# A minibinder on the N-terminal surface of a NAC domain

The binder covered a surface near the N-terminus of its target, a NAC domain-containing protein from Solanaceae. This surface comprised an exposed strand, where phenylalanines alternated with polar side chains, and a neighbouring helix bearing both charged and aromatic groups. Every structure and outcome described here was computed, and none comes from a binding measurement.

Target sequence: MEQKGVSSGFRFHPNDTEGLTFLQKFMAKQEMNDSGFITTNIDVYDSEEEPWKIYSRGVPCGAVDDSLYRYFITKKSSNLGNWKLQGEGKPVYRDSSSSTVVIGCKKKMSYMINNNEELREDDGRYWLMKEYELSNVILHHFDDDRRDYVLCAIKKKLIETCFSEIENVSEEFGAIQV

Starting binder, 71 residues: AFEIFVDPRAPEAKRIVESGVRYARSNDLSTLLFNVGPELEEPVRISDTFRARPVRRGGRTILELEEIAAQ

Modelled complex:
Amino acid sequence: MEQKGVSSGFRFHPNDTEGLTFLQKFMAKQEMNDSGFITTNIDVYDSEEEPWKIYSRGVPCGAVDDSLYRYFITKKSSNLGNWKLQGEGKPVYRDSSSSTVVIGCKKKMSYMINNNEELREDDGRYWLMKEYELSNVILHHFDDDRRDYVLCAIKKKLIETCFSEIENVSEEFGAIQV
Amino acid sequence: AFEIFVDPRAPEAKRIVESGVRYARSNDLSTLLFNVGPELEEPVRISDTFRARPVRRGGRTILELEEIAAQ
Repeated sequence: MEQKGVSSGFRFHPNDTEGLTFLQKFMAKQEMNDSGFITTNIDVYDSEEEPWKIYSRGVPCGAVDDSLYRYFITKKSSNLGNWKLQGEGKPVYRDSSSSTVVIGCKKKMSYMINNNEELREDDGRYWLMKEYELSNVILHHFDDDRRDYVLCAIKKKLIETCFSEIENVSEEFGAIQV
Repeated sequence: AFEIFVDPRAPEAKRIVESGVRYARSNDLSTLLFNVGPELEEPVRISDTFRARPVRRGGRTILELEEIAAQ
């Protein structure tokens, strides 16, 4: 698939292991100054706000931003609202090329509202979130109240576009390239 | 990864690539290079430190960022 319509610039797109490393830094009270792409202090779950409102409070991660993930560190919640788990959680390893040490778990969720044949104005059914949680083994190394935080990556899910195909290939090759 | 979108032959390529690599290293991110210019058939030197090299992978041509000053 060819890259079309892409201007020069940057995209902040951590892989699963990199994302959990950022979450570890947060729990260790390390700060991400000045150009941090990860938003803290936003309540993704308990605010009960729609995903487009949450998304708008995040930091754009590239020059063309409307279909890219935005990243949030937020308190885990037992009330997911309209976010629905898609499949099972997957282990995340310390080294993506080695399956020996699990550092956390990735869960995929879709924002689900009532389905009908008519499109809803809010676009809610097209939102995707990846939630990353550190493993309990790693959590025991932290000595403050930040142990119940997760990393959330939220984007609008694109259906049947060339950009969607390019994005999928980029994620696969990005995870493999060293 | 911190993804870098650039035309390797453009005058600004050195600034963009070096800035992106510096940022990625400061944040423990790997880098990935995407070409926004004409397809490359041969490696292109971006700076004294970096070269973009076209690589065939899975029937597609992608770019790898190569560090030249391998000392």

In the starting model, the binder's first strand paired with the target strand, with backbone hydrogen bonds joining binder Ala1, Glu3 and Phe5 to target His13, Arg11 and Gly9, respectively. The binder loop from Asp28 to Ser30 lay against the target helix carrying Glu18, Phe22 and Lys25. All changes below were in the binder, and each mutant was built on the running best and compared with it.

## The paired strands and their surroundings

Phe2Leu + Ile16Leu outperformed the starting design in silico by a wide margin and became the running best. Binder Phe2 had spread across target Phe10, Arg11 and Phe12, whereas Leu2 touched only Phe10. At binder position 16, leucine rested against target Phe10 as isoleucine had. The two leucines may have fitted around that ring with less strain, although the contacts alone did not explain the gain and neither change was tested separately.

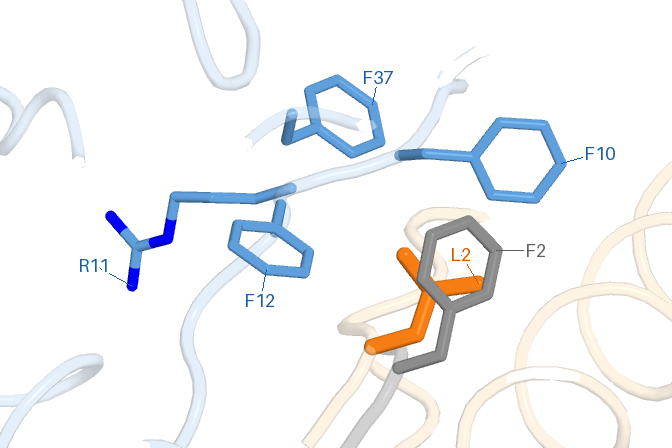
Phe2Leu beside target Phe10, Arg11, Phe12 and Phe37, with the old side chain in gray, the new one in orange and target residues in blue. The close-ups each come from a single predicted structure, whose polar contacts are dashed; some don't hold up in repeat predictions, and the text doesn't count them.

Glu12Asp + Leu16Lys was far less likely to bind, by the model, and was dropped. Binder Glu12 had only grazed target Ser8, while Leu16 had sat against target Phe10. The mutant could not be placed reliably, so its contacts were unknown. A charged lysine in a hydrophobic contact was the more plausible cause, though aspartate also tends to suit a helix less well than glutamate.

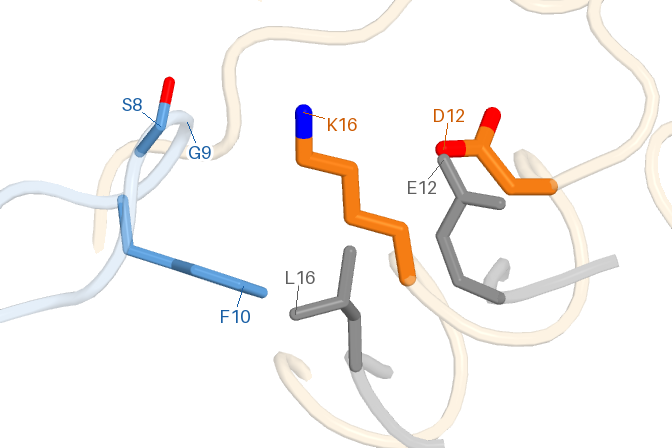
Glu12Asp + Leu16Lys near target Ser8, Gly9 and Phe10.

Glu3Ile, on its own, heavily underperformed the running best in silico. Besides its backbone pairing, binder Glu3 had formed a salt bridge with target Arg11 and hydrogen bonds with target His13 and Ser170. No dependable complex emerged with isoleucine. Since isoleucine generally suits strands but cannot make these polar side-chain interactions, their loss was the likely cause.

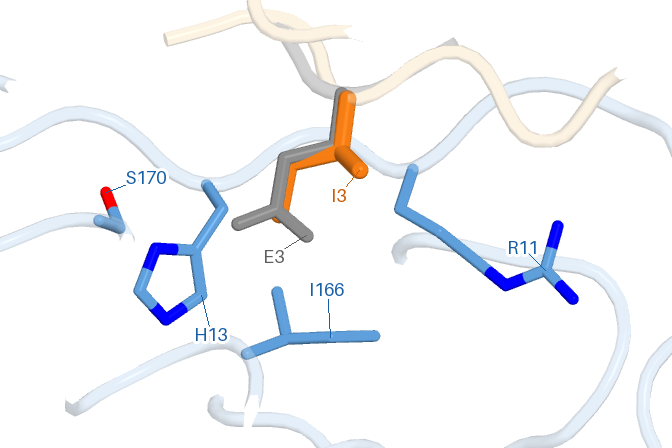
Glu3Ile with target Arg11, His13, Ile166 and Ser170.

Ile62Met made the design more likely to bind, by the model, and was carried forward. In a binder loop, Ile62 had leaned on Phe173 near the target's C-terminus, whereas Met62 only brushed target Ile176. Packing was also lost between binder Glu3 and target His13, and between binder Asn27 and target Asn33. A flexible, unbranched side chain may have suited the loop, but the contacts offered no clear reason for the improvement.

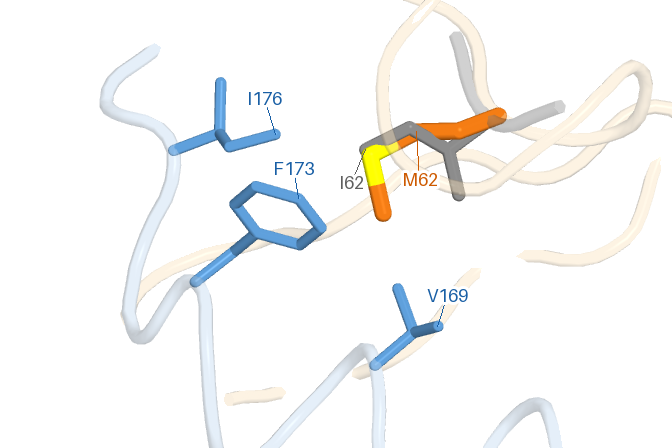
Ile62Met near target Val169, Phe173 and Ile176.

With Leu2Phe + Glu3Gln, the design underperformed by a large margin in silico, and neither change was kept. The restored phenylalanine again reached target Arg11 and Phe12 as well as Phe10. Binder Gln3 retained the backbone pairing and hydrogen-bonded to target Ser170, but lost the salt bridge to target Arg11 and the hydrogen bond to target His13. Elsewhere, binder Tyr23 and Asn27 gained contacts with target Ser35 and Asn33, while binder Asp28 and Leu29 lost theirs with target Lys25 and Pro14. The result fitted a preference for leucine at position 2 and a negative charge at position 3, without separating the two.

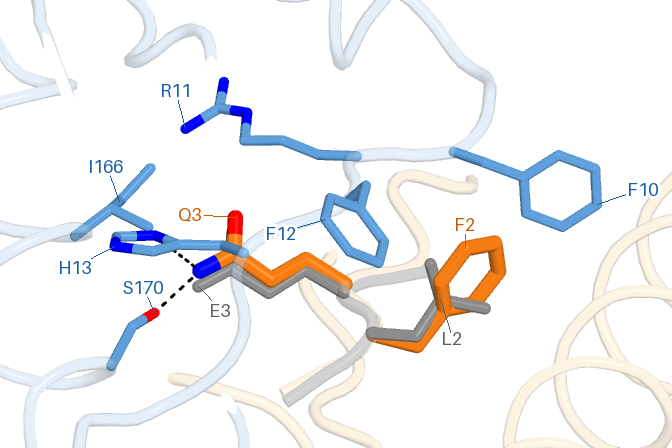
Leu2Phe + Glu3Gln against target Phe10, Arg11, Phe12, His13 and Ser170.

The model rated Glu3Tyr + Val21Trp much less likely to bind than the running best, and it gave no trustworthy bound arrangement. Tyrosine removed the carboxylate that had paired with target Arg11. Binder Val21 had made no lasting target contact, but a bulky tryptophan on the first helix could have disturbed the binder's own packing.

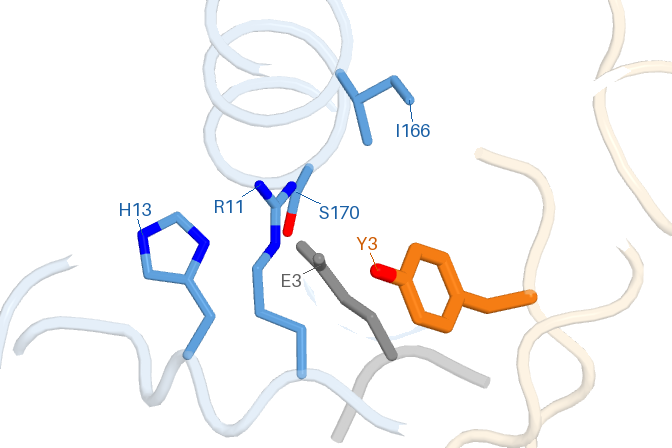
Glu3Tyr laid onto the earlier design's pose, beside target Arg11, His13, Ile166 and Ser170.

## The binder's helix and loops

Asp28Thr + Ser30Tyr underperformed severely in silico and was set aside. Binder Asp28 had formed a salt bridge with target Lys25, and Ser30 had hydrogen-bonded to target Glu18 through both backbone and side chain. The mutant's position on the target was uncertain. Threonine lacked the charge to pair with lysine, and tyrosine was probably too long to reproduce serine's close hold on the glutamate.

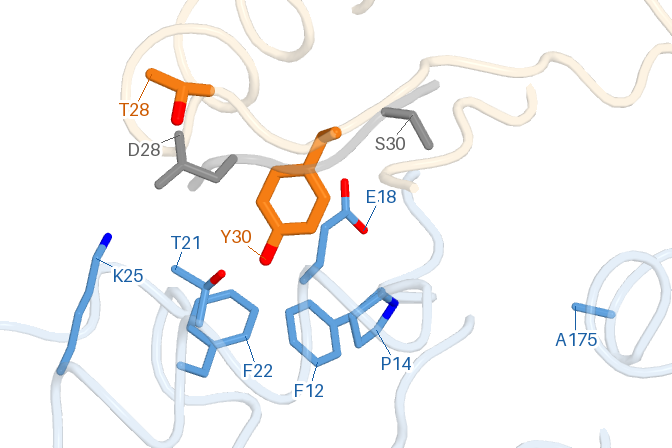
Asp28Thr + Ser30Tyr with target residues including Glu18, Thr21, Phe22 and Lys25.

Glu3Gln + Arg25Tyr left the design far less likely to bind, by the model, with no reliable complex to inspect. Binder Arg25, on the first helix, had no persistent target partner, whereas Glu3 had engaged target Arg11 and His13. Losing the charge at position 3 was again a reasonable explanation, although the tyrosine could have contributed.

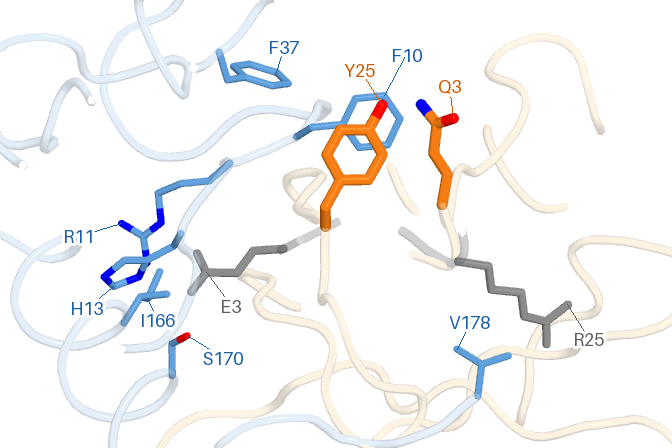
Glu3Gln + Arg25Tyr laid onto the earlier design's pose, with target residues including Phe10, Arg11, His13 and Phe37.

In silico, Ser30Tyr + Val36Leu greatly underperformed the running best. Binder Ser30 had held target Glu18, and Val36 had rested on target Ser8, but the model could not settle on a placement for the mutant. Both mutants containing Ser30Tyr had now fared badly, which cast suspicion on that change without isolating it.

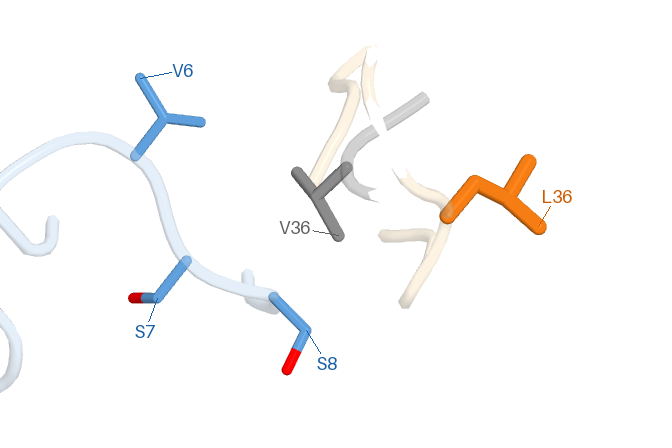
Val36Leu laid onto the earlier design's pose, near target Val6, Ser7 and Ser8.

Arg25Ile + Arg57Tyr was also much less likely to bind, by the model. Neither binder arginine had a steady target contact in the running best, and the mutant had no well-defined bound position, so contacts did not account for the loss. Exchanging two charged residues for more hydrophobic ones may have affected the binder's own fold or surface.

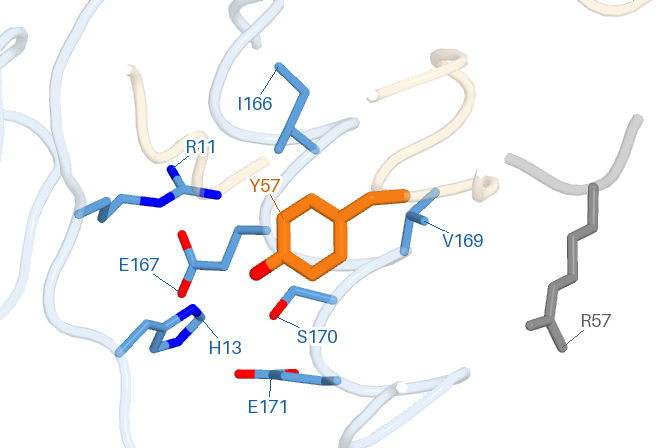
Arg57Tyr laid onto the earlier design's pose, with target residues including Arg11, His13, Glu167 and Glu171.

## The rim of the interface

Ser26Glu + Leu32Ser underperformed in silico, though less steeply, and was not kept. Binder Ser26 had lightly touched target Lys25 and Asn33, and Leu32, on the second strand, had skimmed target Ile176. Neither replacement found a steady partner, so Glu26 formed no lasting salt bridge with the nearby lysine. Binder Tyr23 shifted from target Phe12 and Phe37 to Ser35, binder Asn27 moved from target Phe22 to Asn33, and binder Glu3 regained packing against target His13. Poorer coverage of the target's phenylalanines may have been the cost.

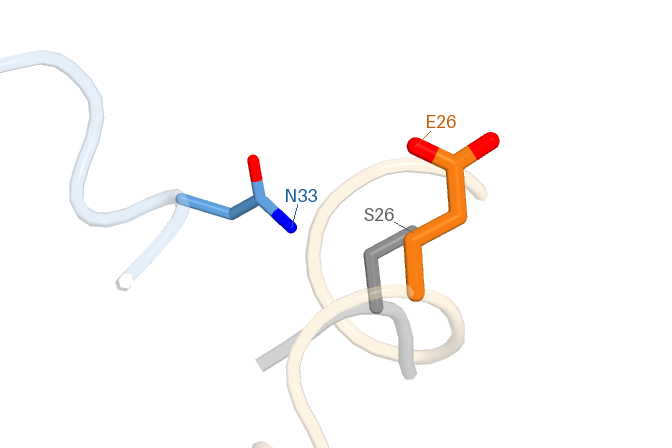
Ser26Glu beside target Asn33.

The single change Glu41Pro made binding far less likely, by the model. Binder Glu41 lay in a loop without regular target contact, yet the mutant yielded no credible complex. Proline restricts the backbone and removes an amide hydrogen, so the effect may have come through the binder's shape.

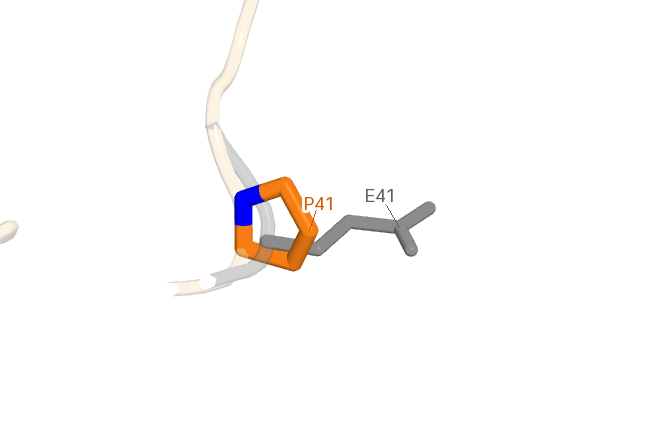
Glu41Pro laid onto the earlier design's pose, with no target residue close enough to be drawn.

Leu32Glu + Ile68Leu outperformed the running best in silico and replaced it. Binder Glu32 gave up leucine's faint contact with target Ile176, and loop position 68 had no steady target contact before or after. Binder Tyr23 gained a hydrogen bond to the backbone of target Ser35 while leaving target Phe12, and binder Val36 parted from target Ser8. Any benefit was probably indirect and could not be assigned to either change. Because both serine and glutamate at position 32 lost the Ile176 contact, that loss could not explain the opposite outcomes of their mutants.

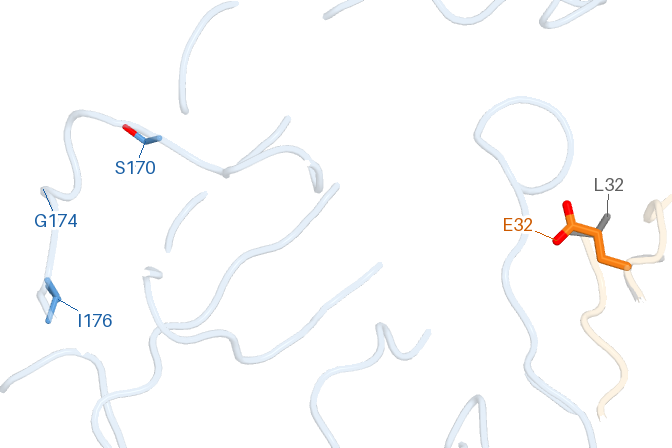
Leu32Glu near target Ser170, Gly174 and Ile176.

## Contacts at target Phe22 and Gly9

Asn27Val underperformed the new running best by a wide margin in silico. Binder Asn27, at the end of the first helix, had lain against target Phe22, and the valine mutant could not be positioned with confidence. Although valine might seem a good partner for an aromatic ring, asparagine tolerates helix-ending backbone shapes that a branched valine disfavours. The change may therefore have displaced the following loop.

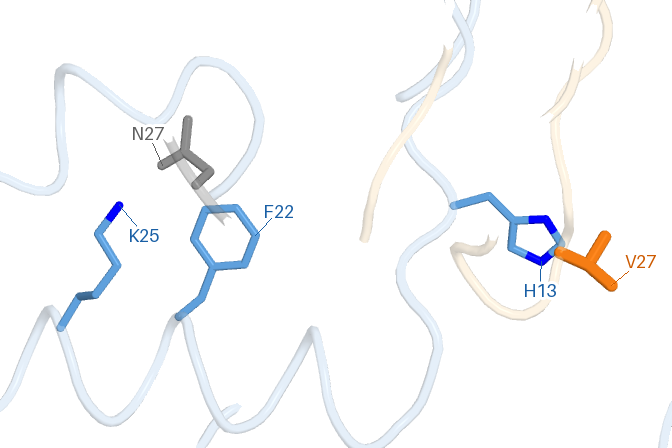
Asn27Val laid onto the earlier design's pose, with target His13, Phe22 and Lys25.

By the model, Phe5Tyr + Val36Ile was far less likely to bind, and the running best stood. Binder Phe5 had covered target Ser8, Gly9 and Arg11 while pairing with the Gly9 backbone, and binder Val36 had touched target Val6. The mutant's contacts could not be established. Each change added only a hydroxyl or a methyl group, suggesting that at least one site had little tolerance for extra bulk or polarity.

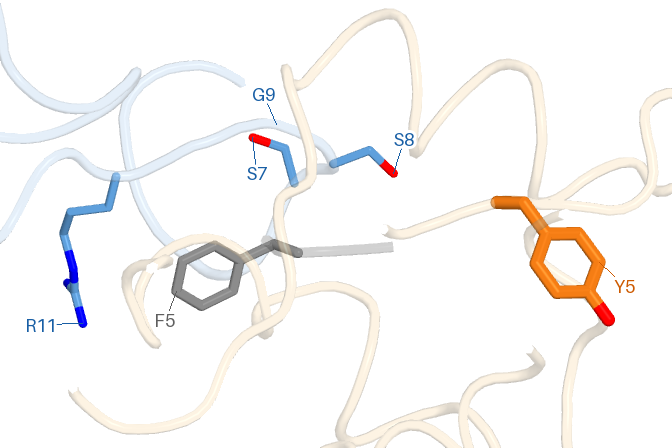
Phe5Tyr laid onto the earlier design's pose, beside target Ser7, Ser8, Gly9 and Arg11.

## The interface as a whole

The overall best design carried Phe2Leu + Ile16Leu + Leu32Glu + Ile62Met + Ile68Leu. It far outperformed the starting design in silico, and its interface was predicted with confidence.

Final binder: ALEIFVDPRAPEAKRLVESGVRYARSNDLSTELFNVGPELEEPVRISDTFRARPVRRGGRTMLELEELAAQ

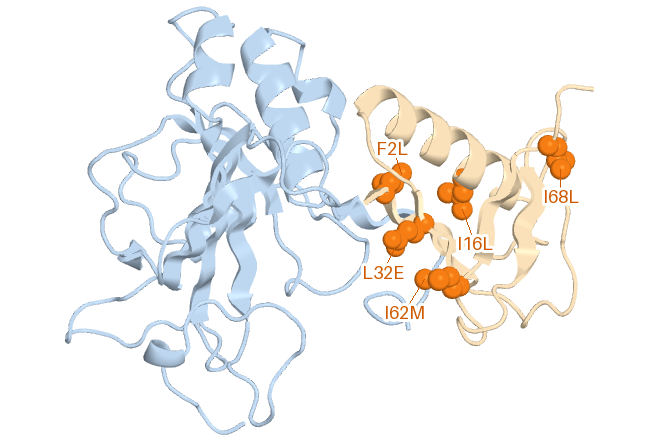
The whole final complex, with the target in pale blue, the binder in pale orange and the side chains that differ from the start as orange spheres.

The predictions favoured a binder strand paired with target Gly9, Arg11 and His13. Along it, they favoured glutamate at binder position 3, facing target Arg11 and His13, and retained phenylalanine at position 5. Aliphatic side chains at binder Leu2, Ile4 and Leu16 gathered around target Phe10. Against the target helix, the favoured arrangement had binder Asn27 on target Phe22, hydrophobic Leu29 among target Phe12, Pro14, Glu18 and Phe22, and a small hydrogen-bond donor, Ser30, at target Glu18. Binder Tyr23 covered target Ser35 and Phe37. Binder Asp28 ended against target Thr21, so its earlier salt bridge did not appear essential.

The predictions argued most directly against isoleucine in place of binder Glu3, valine at position 27 and proline at position 41. Paired changes also counted, with less certainty, against other uncharged residues at position 3, lysine at position 16 and larger side chains at positions 2, 5, 30 and 36. Positions with little or no target contact featured in both gains and large losses, so the models gave no reason to treat them as free to vary.